# Shaping a minibinder against the epimerase family protein SA0724

A tyrosine sits among greasy helical side chains, beside an exposed strand edge, on our target: the epimerase family protein SA0724 from Actinomycetes.

Target sequence: MLIRTGIVQSPRGGTLRLLRPLFTAGLGGRIGDGRQWLSWIGLDDLVDVYHRALWDATLTGPVNAVAPEPVRNTDYTRTLARVLHRPAVFPVPRAAPALLLGRQGARELAAANQRVLPERLRAVGHTFRMPELEETLRHLLGRTRAPLS

Starting 64-residue binder: HPLPPPLTREMREALVEIAELLMAQGASSPPAPDDPYAPDDPGYFAFEIDVDELREMLEAALAR

This is the structural model for those sequences.
């Protein structure tokens, strides 16, 4: 069984680690026209999906390890800015993530444009801890001010 | 098939390490379409792993 993983949200890696300093400084903004889709999953929910996939024989074929509500970049930008209590009004050209954030930023922020749904996980009745982006980001970023997870 | 065993602290920590390793390596994915409004394509993901490979990585991590 193949597990296909979306854009992982983690305080210690991925694009959230790269974006957090920029947004905290008030330098955040949408990338390009901001209409590209982000099919994301929080790290805690990803671990739950991996755990289920290891033992649940009712899962078959490719499994999409993504949260159930993909967002557009504008919605991601707005949500992250709200969680950090910072403005996010500096639109960024679509080429800039490669130059500023490197290869991972280019793939995950500029090039990725897929609206992916967790259909096989839904079919087996999988429950996400934090199916919505805002609650996920609040959890991940609040935990970095509290004890490390 | 039975429900998964409870996720122990040791198992959770191992799976977190594996997920972070996979995030750092990344996997080849098809380029996004030129048109950001193109229909969704389920073939493009940040990375992929086979469950048998995931099981091997978990067993190796727990054996330490």
């Amino acid at each position: 069984m193949l597990i296909r993983t979306g854009i992982v949200q983690s305080p210690r890696g991925g694009t959230l680690r790269l974006l957090r300093p920029l947004f905290t400084a008030g330098l955040g903004g949408r990338i390009g026209d901001g209409r590209q889709w982000l099919s994301w999953i929080g790290l805690d929910d990803l671990v739950d999906v991996y755990h289920r996939a290891l033992w649940d024989a009712t899962l078959t074929g490719p499994v999409n390890a993504v949260a159930p509500e993909p967002v557009r970049n504008t919605d991601y930008t707005r949500t992250l800015a709200r969680v950090l209590h910072r403005p996010a009004v500096f639109p960024v050209p679509r080429a800039a993530p490669a130059l500023l954030l490197g290869r991972q930023g280019a793939r995950e922020l500029a090039a990725a444009n897929q609206r992916v749904l967790p259909e096989r996980l839904r079919a087996v009745g999988h429950t996400f801890r934090m199916p919505e982006l805002e609650e996920t980001l609040r959890h991940l970023l609040g935990r970095t001010r509290a004890p490390l997870s | 098939h039975p429900l998964p065993p409870p996720l122990t602290r040791e198992m959770r920590e191992a799976l977190v390490e594996i997920a972070e390793l996979l995030m750092a390596q990344g996997a080849s994915s098809p380029p996004a379409p030129d048109d950001p409004y193109a229909p969704d394509d389920p073939g493009y993901f940040a990375f992929e792993i086979d469950v048998d490979e995931l099981r091997e990585m978990l067993e190796a991590a727990l054996a330490r």

Every structure and outcome here was computed, with the interface assessed in predicted models, and nothing was measured.

At the start, the binder's strand paired with the target's through backbone hydrogen bonds to I3 and T5. Its first helix lay against target V47 and H51, and its second against target Y50 and L54. Each variant was made from the current lead and compared with it. Mutated residues are always the binder's.

## Variant 1

We began with L15->N, D40->T and F45->H. L15 had rested on target V47 and H51, and F45 on target R4, T5, N64 and V116, while D40 had no lasting partner. This variant was flagged as probably looser than the lead.

The binder shifted, N15 kept only V47, and H45 moved to target A112 and Q114. Later variants tolerated lost packing at position 45, so the polar residue at 15 seemed the likelier culprit.

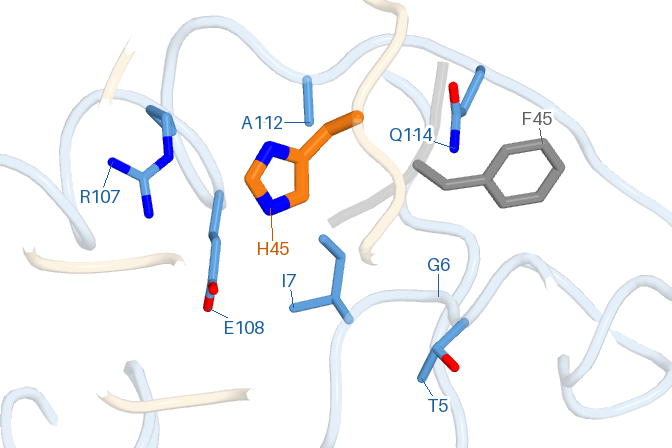
F45->H near target R107, A112 and Q114, with the old side chain gray, the new one orange and target residues blue. Only one of the repeated predictions is pictured each time, with dashes for its possible hydrogen bonds; some don't hold up in repeat predictions, and the text doesn't count them.

## Variant 2

Next came P6->Q, L22->I and A46->E. P6 and L22 had grazed target H51 and Y50, respectively, while A46 paired with target T5 and touched I7. Afterward, the binder was predicted to hold on about as tightly as the lead.

E46 lost the backbone bond and sat near target E108, a like charge. Gains elsewhere, including a salt bridge from binder E48 to target R4, may have compensated.

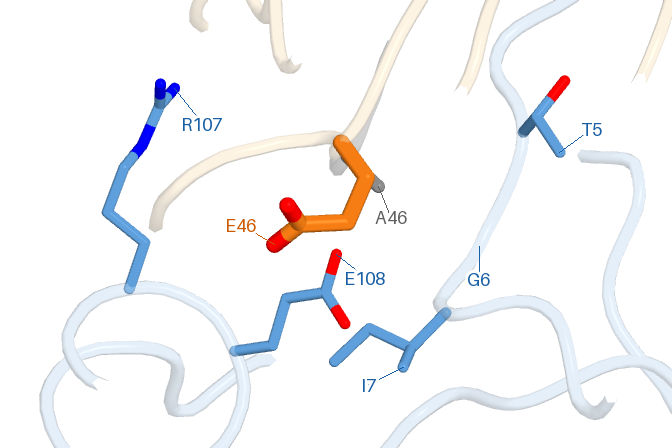
A46->E beside target T5, I7 and E108.

## Variant 3

Then we looked at E20->I, D40->P and Y44->R. E20 had formed a salt bridge with target R12, Y44 had leaned on target A112, and D40 was free. The predicted call was no change in binding.

I20 lay against R12, and R44 only brushed target A111. Binder E17 took over the salt bridge, perhaps covering the loss.

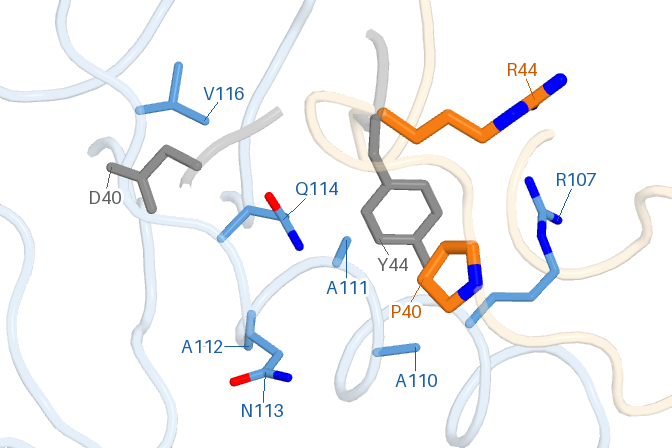
Y44->R and D40->P near target A111, A112 and Q114.

## Variant 4

Here we had R12->W, P33->E and E48->L. Binder R12 had bridged to target D44, E48 lay on target L2 and R4, and P33 had no partner. The modelled variant bound about the same.

W12 spread over target D44, V47 and R129, plausibly trading charge pairing for packing. L48 kept both neighbors.

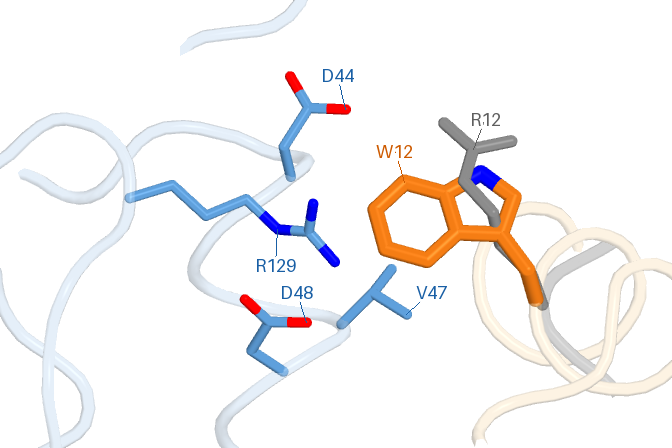
Binder R12->W beside target D44, V47 and R129.

## Variant 5

Consider P5->I, Y37->R, G43->Q and F45->E. P5 had contacted target H51 and W55, G43 skimmed target Q114, F45 held its patch around target V116, and Y37 was free. Together they tended to leave predicted binding alone.

The binder shifted and I5 kept proline's contacts, but the other three touched nothing steadily. The phenylalanine was apparently dispensable here.

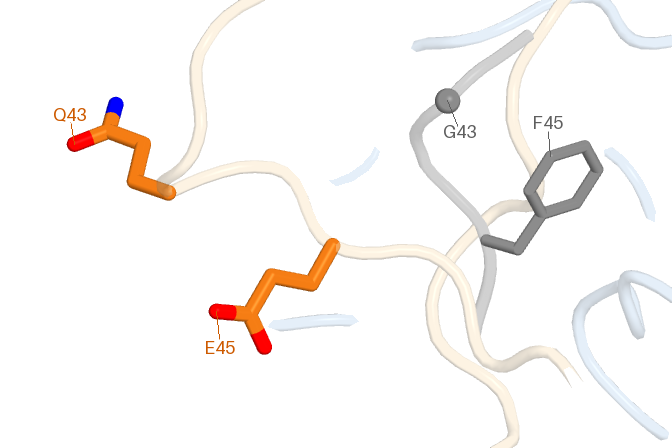
F45->E and G43->Q, with the old binder laid onto the new pose and no target residue near enough to draw.

## Variant 6

This variant combined H1->W, M11->I and A46->T. H1 had been free, M11 lay on target W55, and A46 paired with target T5. It came out as probably looser than the lead.

W1 brushed W55, while I11 lost it. T46 kept its pairing and bonded to the backbone of target G6, but left I7. The shorter, branched residue at 11 may have cost useful packing.

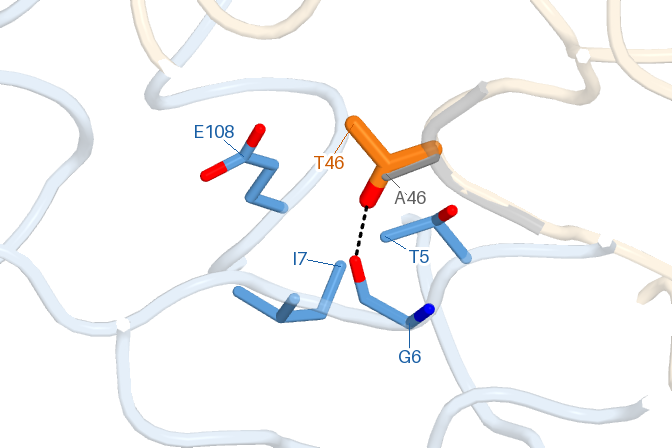
A46->T beside target T5, G6 and I7.

## Variant 7

We turned to H1->I, V16->F and P33->S. Only V16 had reached the target, lightly touching R12, L43 and V47. With these mutations, the binder was expected to hold on more loosely.

F16 pressed against target L43, D44 and V47, and the other two stayed free. The added contacts did not explain the decline.

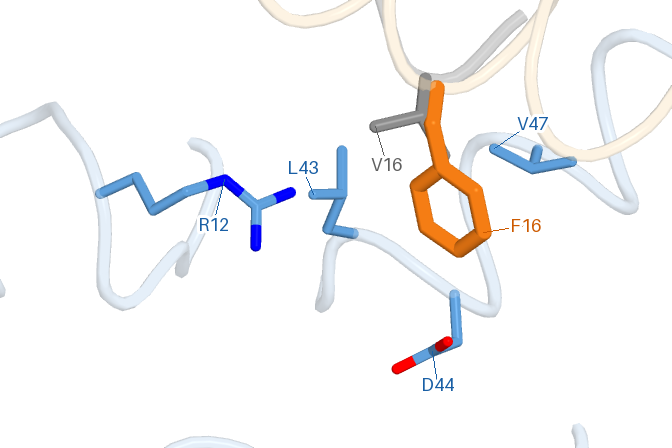
V16->F beside target L43, D44 and V47.

## Variant 8

Now take L7->N, Y44->H and V51->F. L7 had rested on target H51 and Y44 on target A112, while V51 nestled among target M1, A53 and L54. The prediction was reduced binding.

All three kept their partners, and H44 added target Q114, but binder R55 lost its grip on target L54. The bulky ring at 51 may have displaced it.

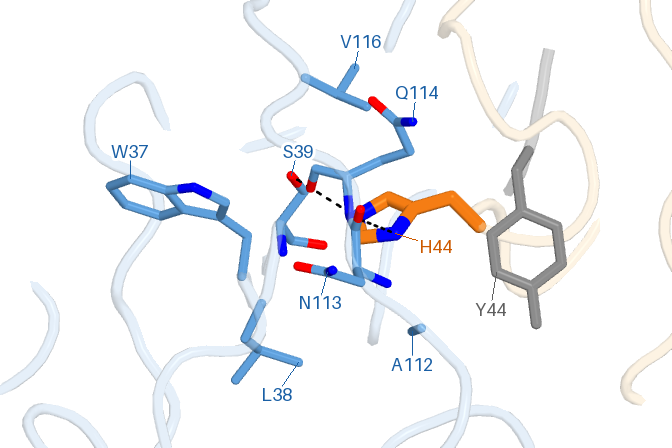
Y44->H beside target A112 and Q114.

## Variant 9

The next set was H1->L, M11->E, P36->S and V51->G. H1 and P36 had been free, M11 touched target W55, and V51 sat beside target M1, A53 and L54. This variant bound worse in the model.

L1 grazed target V124 and S36 made a backbone bond to target R115. But E11 lost contact, and G51 kept only its backbone bond to M1. Removing two hydrophobic side chains probably outweighed the gains.

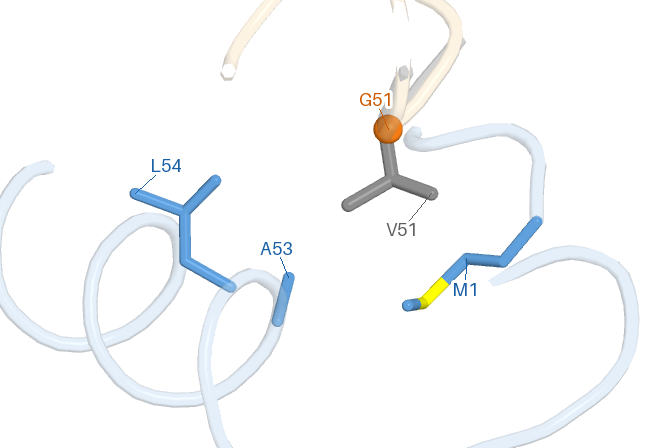
V51->G beside target M1, A53 and L54.

## Variant 10

Consider next P5->R, A19->V and Y44->G. P5 had contacted target H51 and W55, A19 had hardly reached target L43, L46 and Y50, and Y44 lay on target A112. These tended to improve predicted binding, and all three were carried into a new lead.

V19 now packed against all three of its neighbors, while R5 lost W55 and G44 merely skimmed target Q114. The E48 salt bridge to target R4 also appeared. Filling the hydrophobic hollow was an appealing explanation, though no variant isolated it.

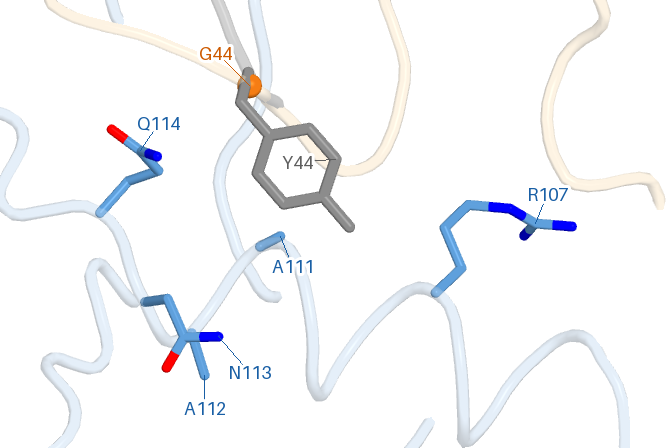
Y44->G near target A112 and Q114.

## Variant 11

We then had R5->Y, F45->K and R55->Q. R5 had bonded to target H51, F45 covered its usual patch, and R55 both touched and hydrogen-bonded to target L54. The variant was probably indistinguishable from the current lead.

Y5 moved to target W55, K45 kept only target R4, and Q55 lost the hydrogen bond. None of the lost contacts seemed essential.

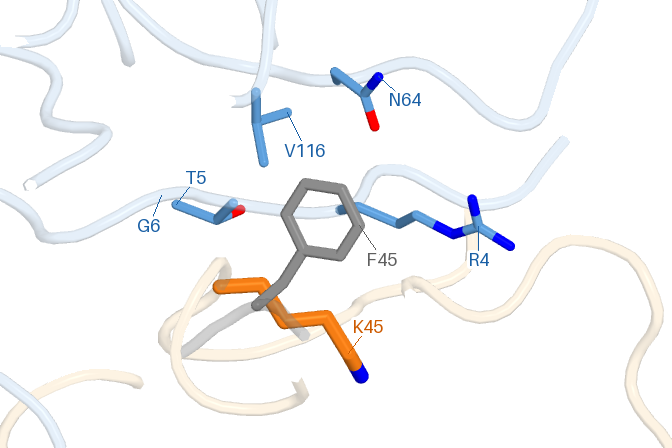
F45->K near target R4, N64 and V116.

## Variant 12

This one carried P4->M, F47->S, I49->Q and D50->I. P4 had rested on target W55, F47 on target T5 and V8, and I49 on target I3 and Y50. D50 grazed target M1 and L2. The resulting binder was predicted to hold on more loosely.

It shifted, M4 left W55, and I50 added nothing. S47 and Q49 kept their backbone bonds but lost their packing, suggesting that strand pairing needed hydrophobic support.

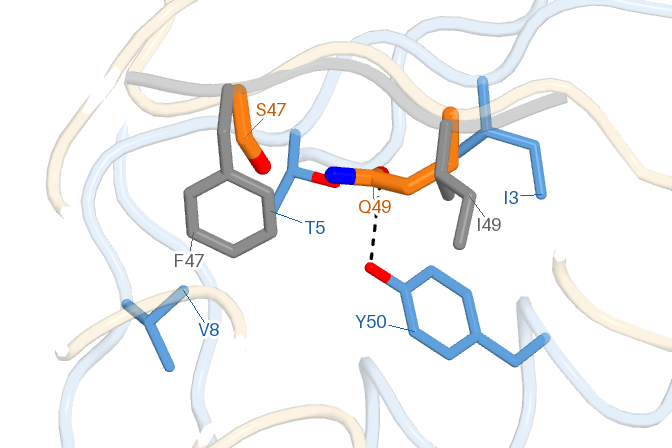
F47->S and I49->Q beside target I3, T5, V8 and Y50.

## Variant 13

We also looked at H1->Y, L7->V and F45->I. H1 had brushed target A57, L7 lay on target H51, and F45 covered its patch. The computed call was reduced binding.

Y1 was free, V7 kept H51, and I45 lost only target N64. Such small changes left the cause unclear.

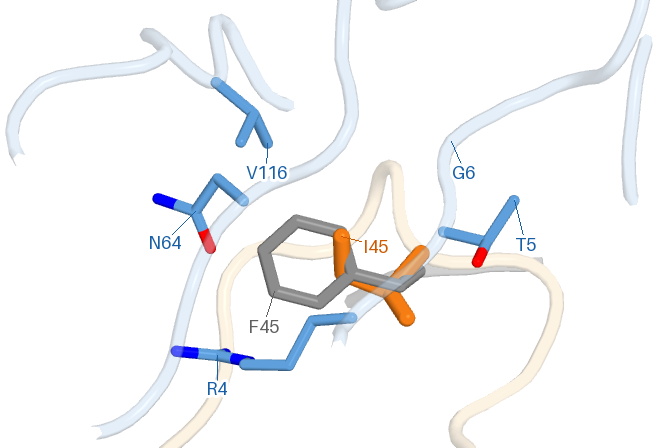
F45->I near target R4, T5, N64 and V116.

## Variant 14

Here the mutations were R5->I, E20->A, E48->M and D50->N. R5 had bonded to target H51, E20 and E48 bridged to target R12 and R4, respectively, and D50 skimmed target M1 and L2. The modelled variant bound about the same.

Both bridges vanished, though M48 kept its packing, I5 added target W55, and binder R12 regained target D44. N50 changed little. Individual salt bridges looked replaceable.

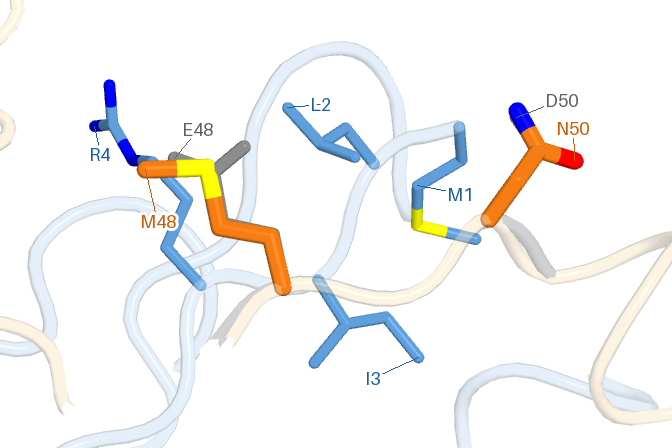
E48->M and D50->N beside target M1, L2 and R4.

## Variant 15

Consider now P4->I, R5->A and E20->R. P4 had rested on target W55, R5 bonded to target H51, and E20 paired with target R12. The trio tended to leave predicted binding unchanged.

I4 only brushed W55, and A5 kept the bond, which used its backbone. R20 faced a like charge, perhaps tolerated because such long side chains can turn toward water.

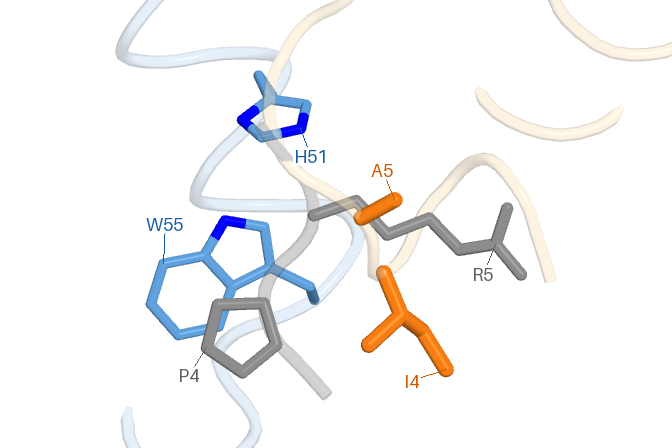
R5->A and P4->I near target H51 and W55.

## Variant 16

Next were G26->A, P30->A, D50->F and V51->L. G26 had grazed target R107, P30 was free, D50 skimmed target M1 and L2, and V51 sat among target M1, A53 and L54. The variant was flagged as probably tighter, and all four mutations entered the new lead.

Both alanines settled on target Q104, A30 also reaching R103. F50 covered target L2, L51 kept valine's partners, and binder A46 gained target Q104 and E108. The wider footprint likely helped, but the credit could not be divided.

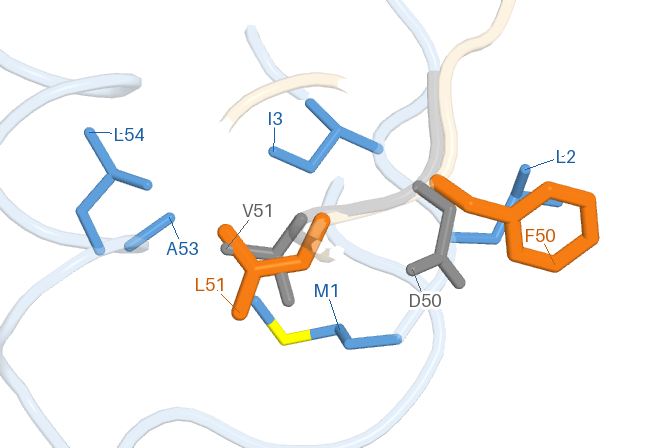
V51->L and D50->F beside target M1, L2, A53 and L54.

## Variant 17

This variant brought L3->K, E48->M, I49->L and L54->M. L3 had been free, E48 bridged to target R4, I49 paired with target I3, and binder L54 lay on target Y50 and L54. Afterward, the binder was expected to hold on more loosely than the lead.

K3 brushed target W55, M48 lost the bridge, L49 added Y50, and M54 kept its partners. Binder A46 lost target Q104 and E108, and binder R55 lost its hydrogen bond, hinting that the reshaped side chains disturbed the wider fit.

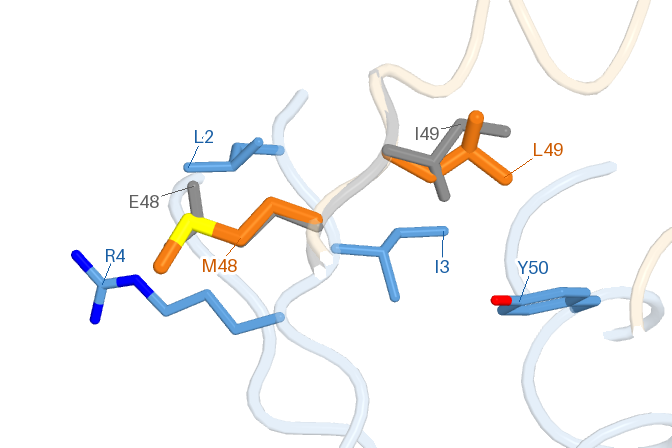
I49->L and E48->M beside target L2, I3, R4 and Y50.

## What this target wanted

The best design was variant 16, carrying P5->R, A19->V, G26->A, P30->A, Y44->G, D50->F and V51->L. Its predicted binding was far better than the starting binder's, with a confidently modelled interface.

Final sequence: HPLPRPLTREMREALVEIVELLMAQAASSAPAPDDPYAPDDPGGFAFEIFLDELREMLEAALAR

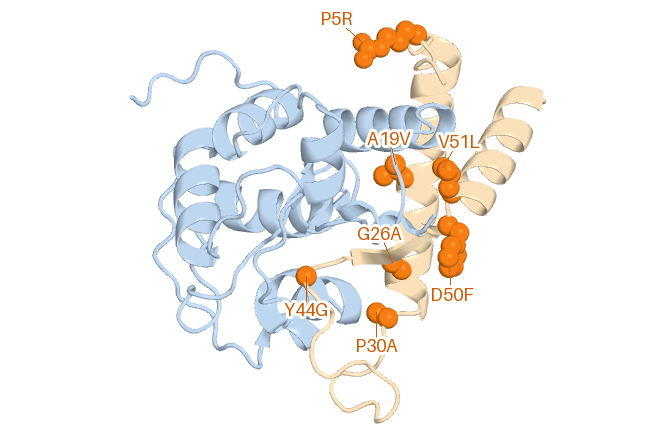
The final complex, with the target pale blue, the binder pale orange and side chains that differ from the start as orange spheres.

Although mutations always came in groups, the predictions favored backbone pairing from binder positions 46, 47, 49 and 51 to target T5, I3 and M1, supported by hydrophobic F47, I49, F50 and L51. They also favored aliphatic side chains at binder 15, 19 and 54 against the target helix bearing Y50, and small alanines at 26 and 30 against target Q104. Binder positions 5, 20 and 48 accepted varied chemistry, as 45 sometimes did.

The predictions argued against polar residues at binder 15, 47 and 49, and against glycine or phenylalanine at 51. Every variant replacing binder H1, L7 or M11 also fared worse, so those were best left alone, although contacts offered no clear reason for H1.